The site on the universal stress protein UspA from Paenibacillus poses a double chemical problem. It presents a strand edge, whose backbone needs hydrogen-bond partners, beside a largely hydrophobic surface bordered by polar and charged groups. A binder has to meet the geometry of the first while covering the second. All structures and binding effects described here come from computation, and none has been measured.

Target sequence: MLFSHIIVAYDGSLSAVKALDTAIALVENKQAEKISIVHVYSVPYMAIADSIVTVPNSVQQEWLERAQSLLADAGKKTEQLPYANTVILEGSPAEAILQYADHNGGDLIVIGSRGLGGLREFMMGSVSHNIAQHAKIPVLIIK

Starting minibinder, 76 residues: MVKSIELFLKDGLAIVRVTYEDDDDDDDDDEIEIFFPLKKKIDGKTFKPRKVNPGEDLSPDEIVKKAYEFYNEYVN

Modelled complex:
């Protein structure tokens, strides 16, 4: 068994779906035991001059509901697995994912790369690049 | 079908890149990369790519397993 607890960073993109499918295959083939599907959202804010203005509560709830709906779809893919959960975090995506993995005993992070073709080097989205550079555990990036 | 497995050593990381063909794409093959944090300095210098062409049809989990085994061969 290669891993025990896989952290899948999920944003609903095609590459994130591939990342989740890869993690599911690892569990189905007895190479891992548990999957946590993690989505990090950030409520938009407005900057006017030197000030940051928070958005109304109704907008904050709308973003949370979108995050919940997105994870509900992902969670359906893991319904047949013995140990799987979904997690919603608010904040900086790379930092939140790294902290979650560290605090919860994750031993592999699986994340989709940027969706644009033509990559010649590690031109990942800023989230996946940041995670790969700072993680204390292996990071699997799916294109 | 797996086209290549390469290992790079860079910035305290061992990076295993697996390139494979999922279907007929134009210029972009699909790829998986695994970034392993290194516990010890190896060489202390830039990466040394090594190309291994397994020529096998592997499922995504088998690709990950093969990449892990390749990494272990170089660090253990």
């Amino acid at each position: 068994m290669l891993f025990s607890h896989i952290i899948v960073a999920y944003d609903g993109s095609l590459s994130a779906v591939k990342a989740l499918d890869t993690a599911i295959a690892l569990v189905e083939n007895k190479q891992a035991e548990k999957i946590s599907i993690v989505h990090v959202y950030s409520v938009p804010y407005m900057a006017i001059a030197d000030s940051i203005v928070t958005v109304p509560n109704s907008v904050q709830q709308e973003w949370l509901e979108r995050a919940q709906s997105l994870l509900a779809d992902a969670g359906k893919k893991t319904e047949q697995l013995p140990y799987a959960n979904t997690v919603i975090l608010e904040g900086s995506p790379a930092e939140a994912i790294l902290q979650y993995a560290d605090h919860n005993g994750g031993d592999l992070i699986v994340i989709g790369s940027r969706g644009l073709g033509g990559l010649r080097e590690f031109m990942m989205g800023s989230v996946s690049h940041n995670i790969a550079q700072h993680a204390k555990i292996p990071v699997l990036i799916i294109k | 079908m797996v086209k290549s497995i390469e290992l790079f050593l860079k910035d305290g990381l061992a990076i295993v890149r697996v390139t494979y063909e999922d279907d007929d794409d134009d210029d972009d093959d699909d790829e998986i990369e695994i970034f392993f944090p290194l516990k010890k300095k190896i060489d202390g210098k830039t990466f040394k790519p090594r190309k291994v062409n397994p020529g096998e049809d592997l499922s995504p989990d088998e690709i990950v397993k093969k990449a892990y085994e390749f990494y272990n061969e170089y660090v253990n």

In this first baseline, binder strand 3 pairs with the target backbone at V139, I141 and K143, while binder helix 1 lies over target L2, F3 and the helix carrying T22, L26 and N29. Mutations always refer to the binder.

## Mutant 1: strand and helix

E31R+F35N+P37S+Y68R alters three strand residues and one in the helix. E31 pairs with target K143, F35 packs against target A132 and I141, P37 against target K136 and I137, and Y68 against target L2 and F3. The mutant ranks far lower, with no reliable docking arrangement. Making three packing side chains polar is a plausible cause, though their effects cannot be separated.

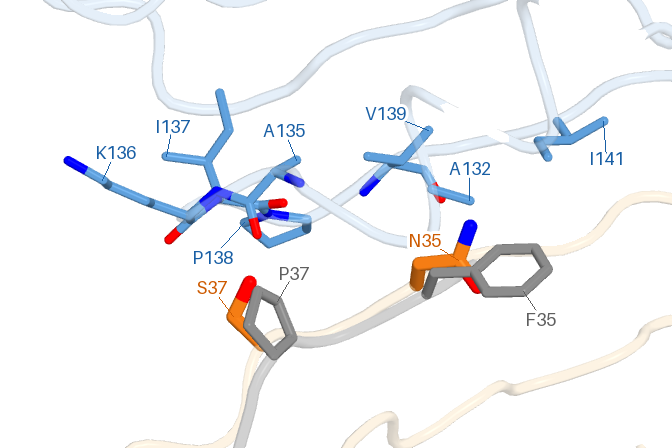
F35N+P37S overlaid on the baseline pose near target A132, K136, I137 and I141, with old side chains gray, new ones orange and target residues blue. Only one of the repeated predictions is pictured each time, with dashes for its possible hydrogen bonds; the text follows the consensus of the predictions, so the two can differ.

## Mutant 2: positions 33 and 65

E33D+K65S shortens two side chains. E33 hydrogen-bonds through its backbone to target I141, and K65 leans on target L2. Predicted binding is worse. D33 keeps the pairing, but S65 only grazes L2. Losing lysine's aliphatic stem may matter, as may aspartate's poor strand propensity.

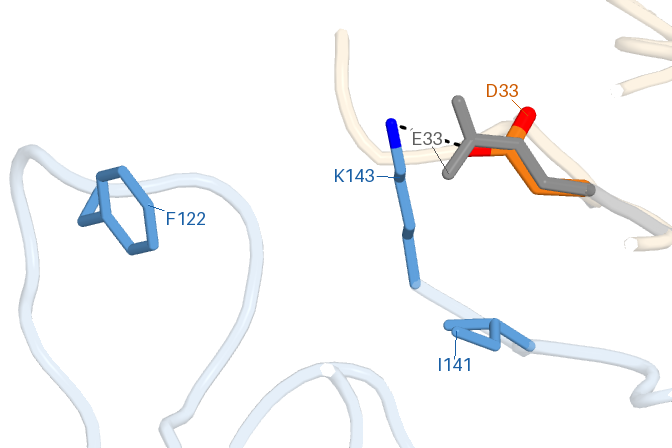
E33D beside target F122, I141 and K143.

## Mutant 3: position 30

D30Y replaces a strand aspartate that just brushes target K18. The ranking is essentially unchanged, and the baseline stays. Y30 skims target K18 and K143, while binder V64 loses contact with target L140. The ring apparently finds little to cover here.

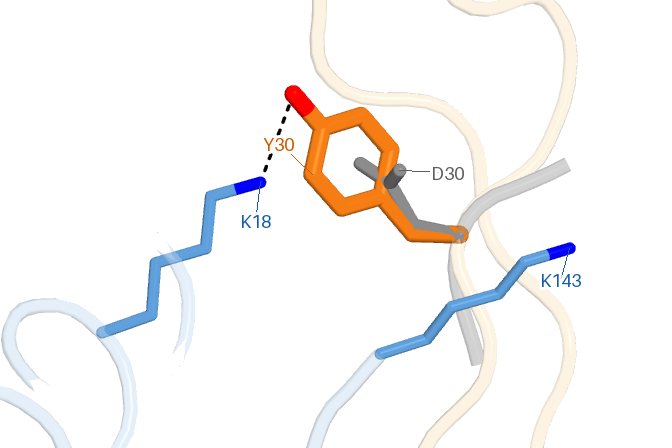
D30Y with target K18 and K143.

## Mutant 4: position 37

P37V changes the proline that rests against target K136 and I137. This mutant is predicted to bind far worse, and its placement on the target becomes uncertain. Since valine is also small and nonpolar, the likely requirement is proline's ring shape or its restraint on the backbone.

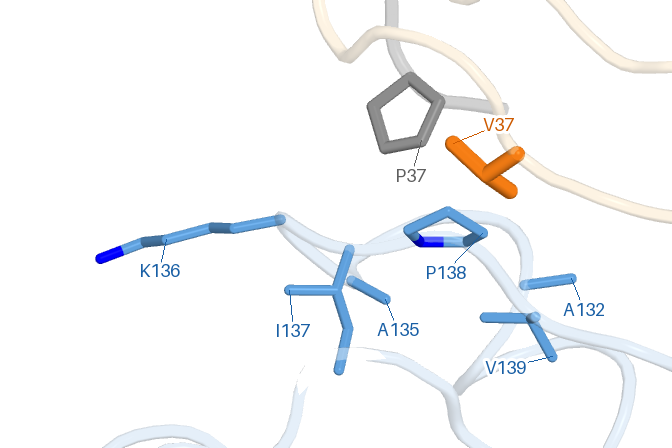
P37V overlaid on the baseline pose, near target K136, I137 and P138.

## Mutant 5: the neighboring strand

L13Q+I15Y sits in binder strand 2, where L13 lightly touches target A132 and Q133 and I15 has no persistent target contact. The pair ranks lower. Q13 touches just as lightly and Y15 gains no partner, so the contacts leave the drop unexplained.

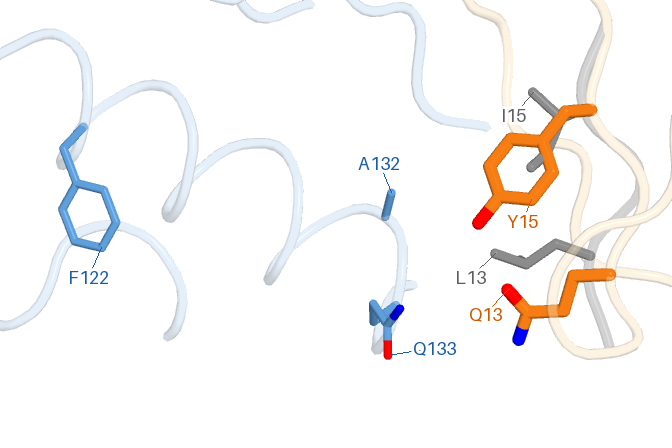
L13Q+I15Y near target F122, A132 and Q133.

## Mutant 6: three charges and a methionine

In E33R+F36M+P37K+V64D, the old residues pair with target I141 (E33), cover target P138 (F36), meet target K136 and I137 (P37), and pack on target L26 and L140 (V64). It ranks far lower and yields no dependable complex. Losing the proline could be enough, and a carboxylate between two leucines is probably costly too.

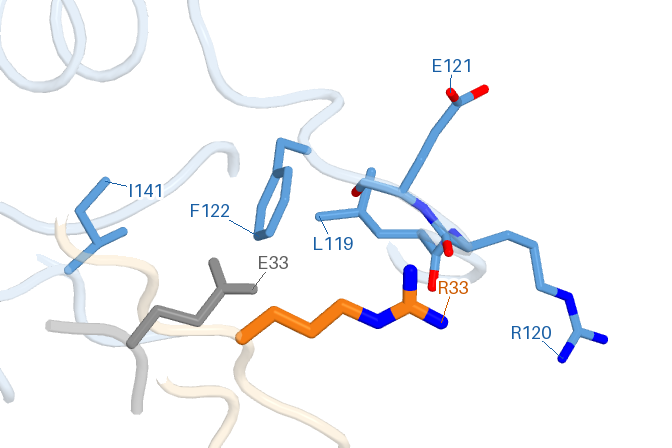
E33R overlaid on the baseline pose, near target R120, E121, F122 and I141.

## Mutant 7: four charged residues

R17Q+E33R+D61A+K65F includes R17, which makes no steady contact, and E33, paired with target I141. On the helix, D61 packs on target A25, L26 and N29 and hydrogen-bonds to N29, while K65 touches target L2. Binding is predicted to be worse. A61 keeps the packing but cannot make the hydrogen bond, and the other contacts are unchanged. That bond is a suspect, though it is not isolated.

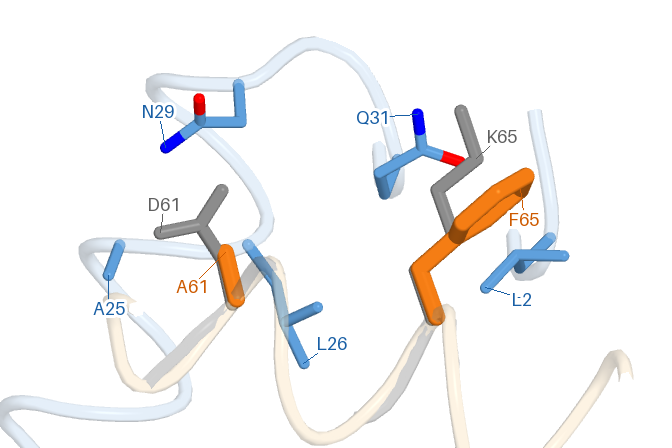
D61A+K65F with target L2, A25, L26 and N29.

## Mutant 8: both strands and the helix

L13F+F36M+D61E+K65L changes the residues facing target A132 and Q133 (L13), P138 (F36), A25, L26 and N29 (D61), and L2 (K65). The result ranks far lower. No trustworthy pose emerges, so there are no contacts to show which mutation is responsible.

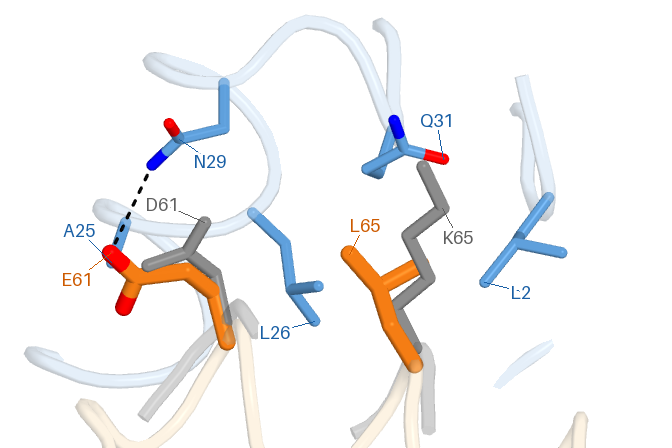
D61E+K65L overlaid on the baseline pose, near target L2, A25, L26 and N29.

## Mutant 9: acids to amides

E33N+D61N neutralizes the residue paired with target I141 and the one hydrogen-bonded to target N29. It is predicted to bind worse. Pairing and packing survive, but N61 lacks the bond to N29 despite its similar shape. The carboxylate may be the better acceptor, although asparagine at 33 could also weaken the strand.

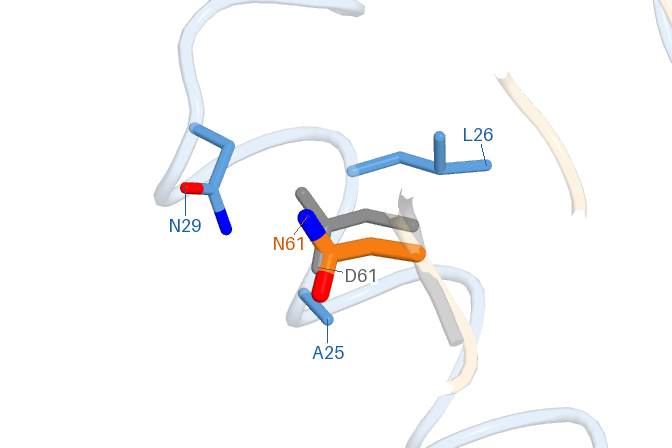
D61N with target A25, L26 and N29.

## Mutant 10: position 64

V64I adds one carbon to the helix residue packed against target L26 and L140. The mutant ranks lower. I64 touches the same leucines, so the contacts give no clear reason; perhaps the space is already filled.

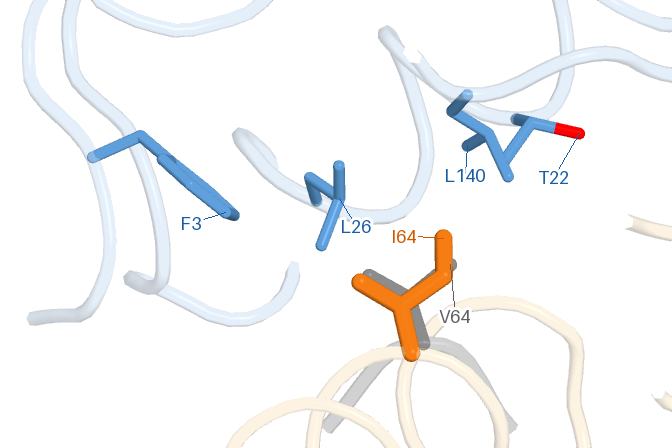
V64I among target F3, T22, L26 and L140.

## Mutant 11: position 32

I32Y puts an aromatic ring where isoleucine packs on target L140 and I142. It ranks higher and becomes the baseline. Y32 has the same packing partners, while binder V64 no longer meets L140. The longer side chain probably covers this hydrophobic face of the target strand more fully.

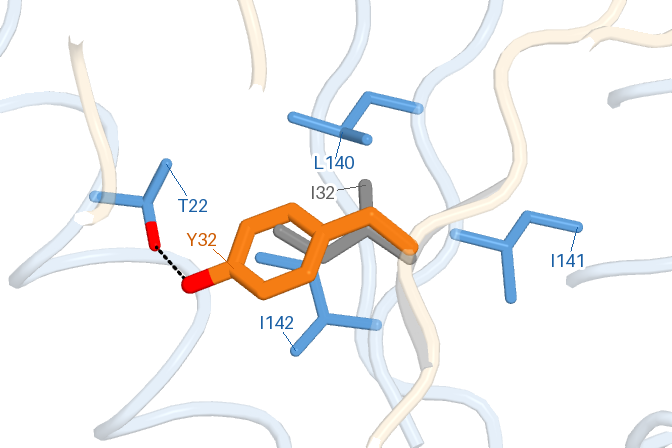
I32Y with target T22, L140 and I142.

## Mutant 12: positions 32 and 64

Y32V+V64Y swaps a large and a small side chain. Y32 covers target L140 and I142, and V64 touches target L26. The swap is predicted to bind far worse, with no well-defined pose. The bulk is apparently not interchangeable: a ring at 64 may hold the helix off the target.

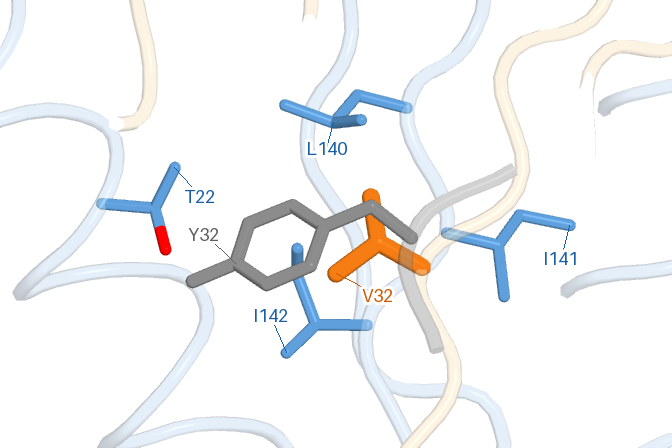
Y32V near target T22, L140 and I142.

## Mutant 13: position 32 alone

Y32V by itself shrinks the side chain on target L140 and I142. It ranks lower. V32 still touches both, binder V64 regains L140, and binder L13 loses its packing on target Q133. Valine probably covers too little. This milder loss implicates V64Y in the previous mutant's much larger one.

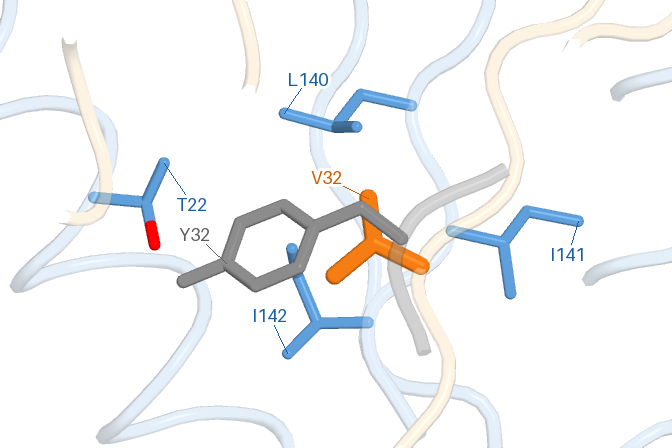
Y32V against target L140 and I142, with T22 nearby.

## Mutant 14: strand and loop

E31V+P54V replaces E31, which in this baseline pairs with, packs on and forms a salt bridge to target K143, along with P54, a loop residue without lasting target contact. Predicted binding is better, and both mutations are carried forward. V31 keeps only the backbone hydrogen bond, and V54 stays uninvolved. The salt bridge thus seems dispensable. Valine's strand preference may help, but so might the loop change.

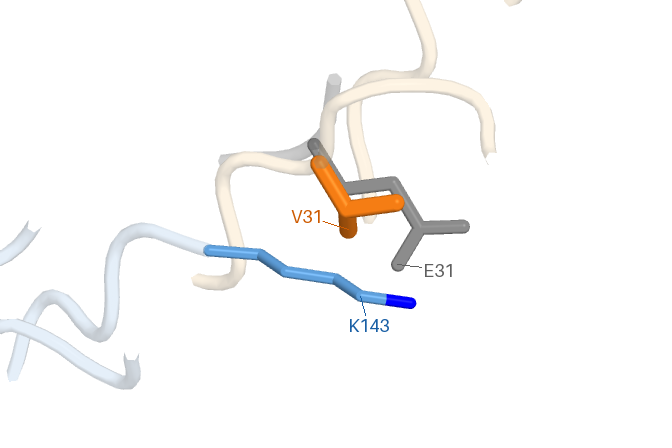
E31V beside target K143.

## Mutant 15: mid-strand and position 61

E33D+I34R+F35W+D61S alters the residues at target I141 (E33), L140 (I34), A132 and I141 (F35), and A25, L26 and N29 (D61). It ranks far lower and cannot be placed with confidence. Arginine against a leucine and a bulky indole at 35 are both plausible liabilities, neither tested alone.

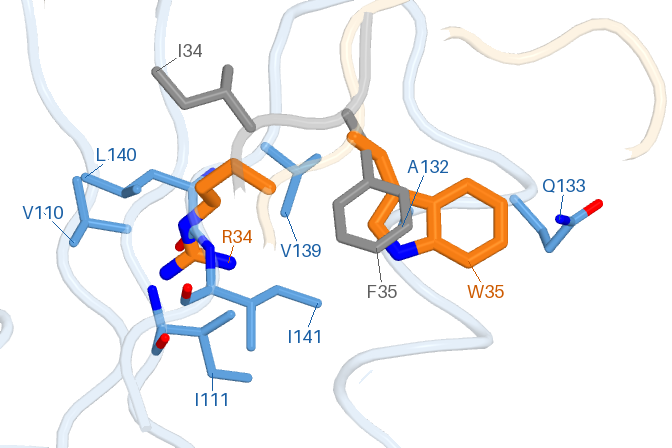
I34R+F35W overlaid on the baseline pose, near target A132, V139, L140 and I141.

## Mutant 16: mid-strand and a loop

I34L+F35Y+F36V+G44E changes I34 on target L140, F35 on target A132 and I141, F36 on target P138, and the noncontacting loop residue G44. This combination ranks higher and is the new baseline. L34 and V36 keep their partners, E44 has none, and Y35 retains its backbone bond to target V139 while also reaching target M124. Binder V64 meets L140 again, and Y32 loses a hydrogen bond it had to target T22. The added M124 contact may explain the gain, but no single mutation can claim it.

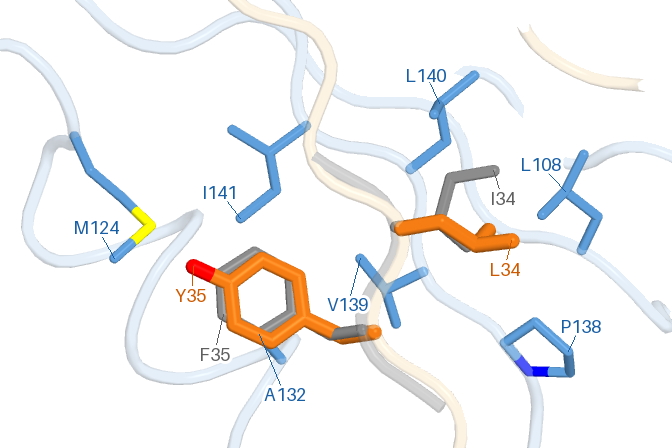
I34L+F35Y with target M124, A132, L140 and I141.

## Mutant 17: an aliphatic residue at 32

Y32L removes the ring lying on target L140 and I142. It ranks about level, so tyrosine stays. L32 packs on the same pair. Aromaticity seems unnecessary in this background; tyrosine and leucine may share a reach or shape that the beta-branched isoleucine and valine lack.

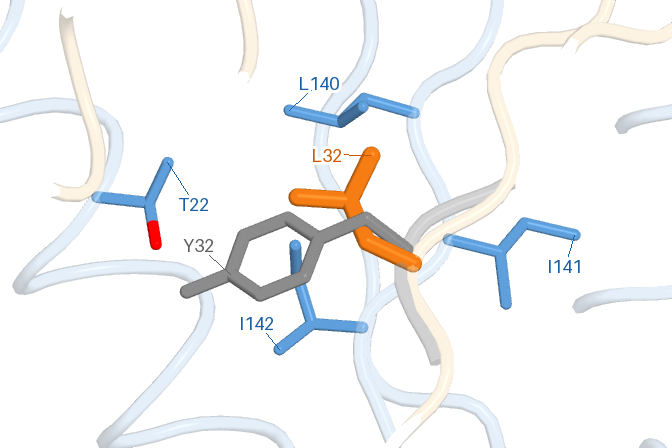
Y32L with target T22, L140 and I142.

## Mutant 18: both strands and positions 60 and 61

Y20H+E33M+P60G+D61I replaces Y20, which has no stable target contact, E33 opposite target I141, P60 on target T22, and D61 at target A25, L26 and N29. The mutant is predicted to bind worse. H20 gains nothing and M33 keeps the pairing, but G60 leaves T22 and I61 packs without bonding to N29. Either loss could contribute.

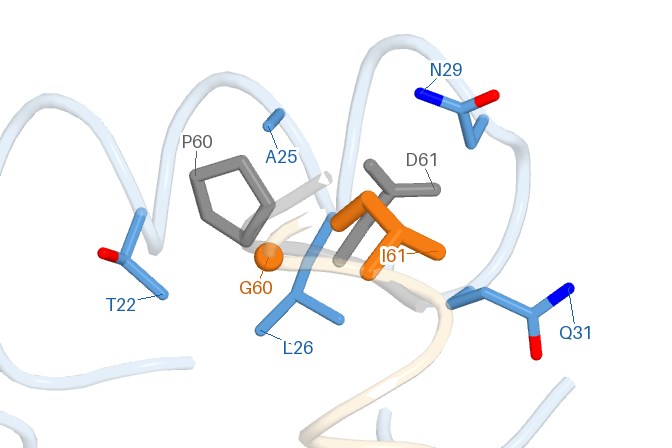
P60G+D61I with target T22, A25, L26 and N29.

## What the target asks of a binder

The best design is mutant 16, which carries E31V+I32Y+I34L+F35Y+F36V+G44E+P54V. It ranks far higher than the start and has a confidently modelled interface.

Its sequence: MVKSIELFLKDGLAIVRVTYEDDDDDDDDDVYELYVPLKKKIDEKTFKPRKVNVGEDLSPDEIVKKAYEFYNEYVN

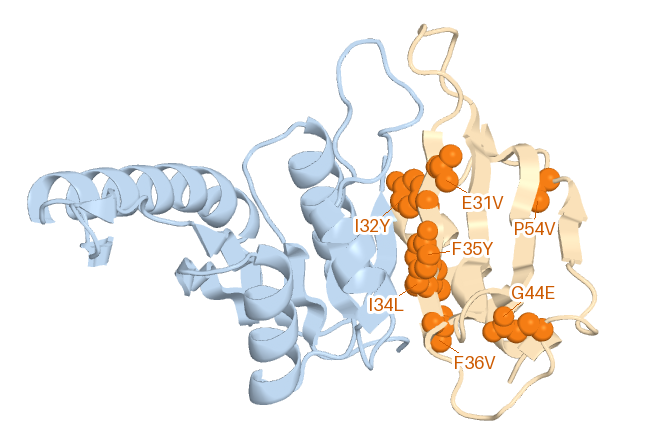
The final complex, with the target pale blue, the binder pale orange and side chains that differ from the start as orange spheres.

The predictions favor a strand whose backbone at binder positions 31, 33 and 35 pairs with target K143, I141 and V139. Along it, they favor tyrosine or leucine at 32 over target L140 and I142, a nonpolar residue at 34 on L140, and a phenylalanine-sized ring at 35, where tyrosine also reaches target M124. Valine is accommodated at 31 and 36. Proline at 37, against target K136 and I137, is the clearest single requirement.

On the binder helix, they favor valine at 64 against target L26 and L140, and keeping P60 on target T22, D61 bonded to target N29, K65 on target L2 and Y68 on target F3. Apart from V64, this rests on combined mutations, as does the case for keeping E33. Every mutant that changes D61 ranks lower, but each has other changes too.

The things to avoid, by these predictions, are replacing P37, enlarging V64, shrinking position 32 to valine and, less certainly, putting charges at 34 or 64, where the target offers leucines.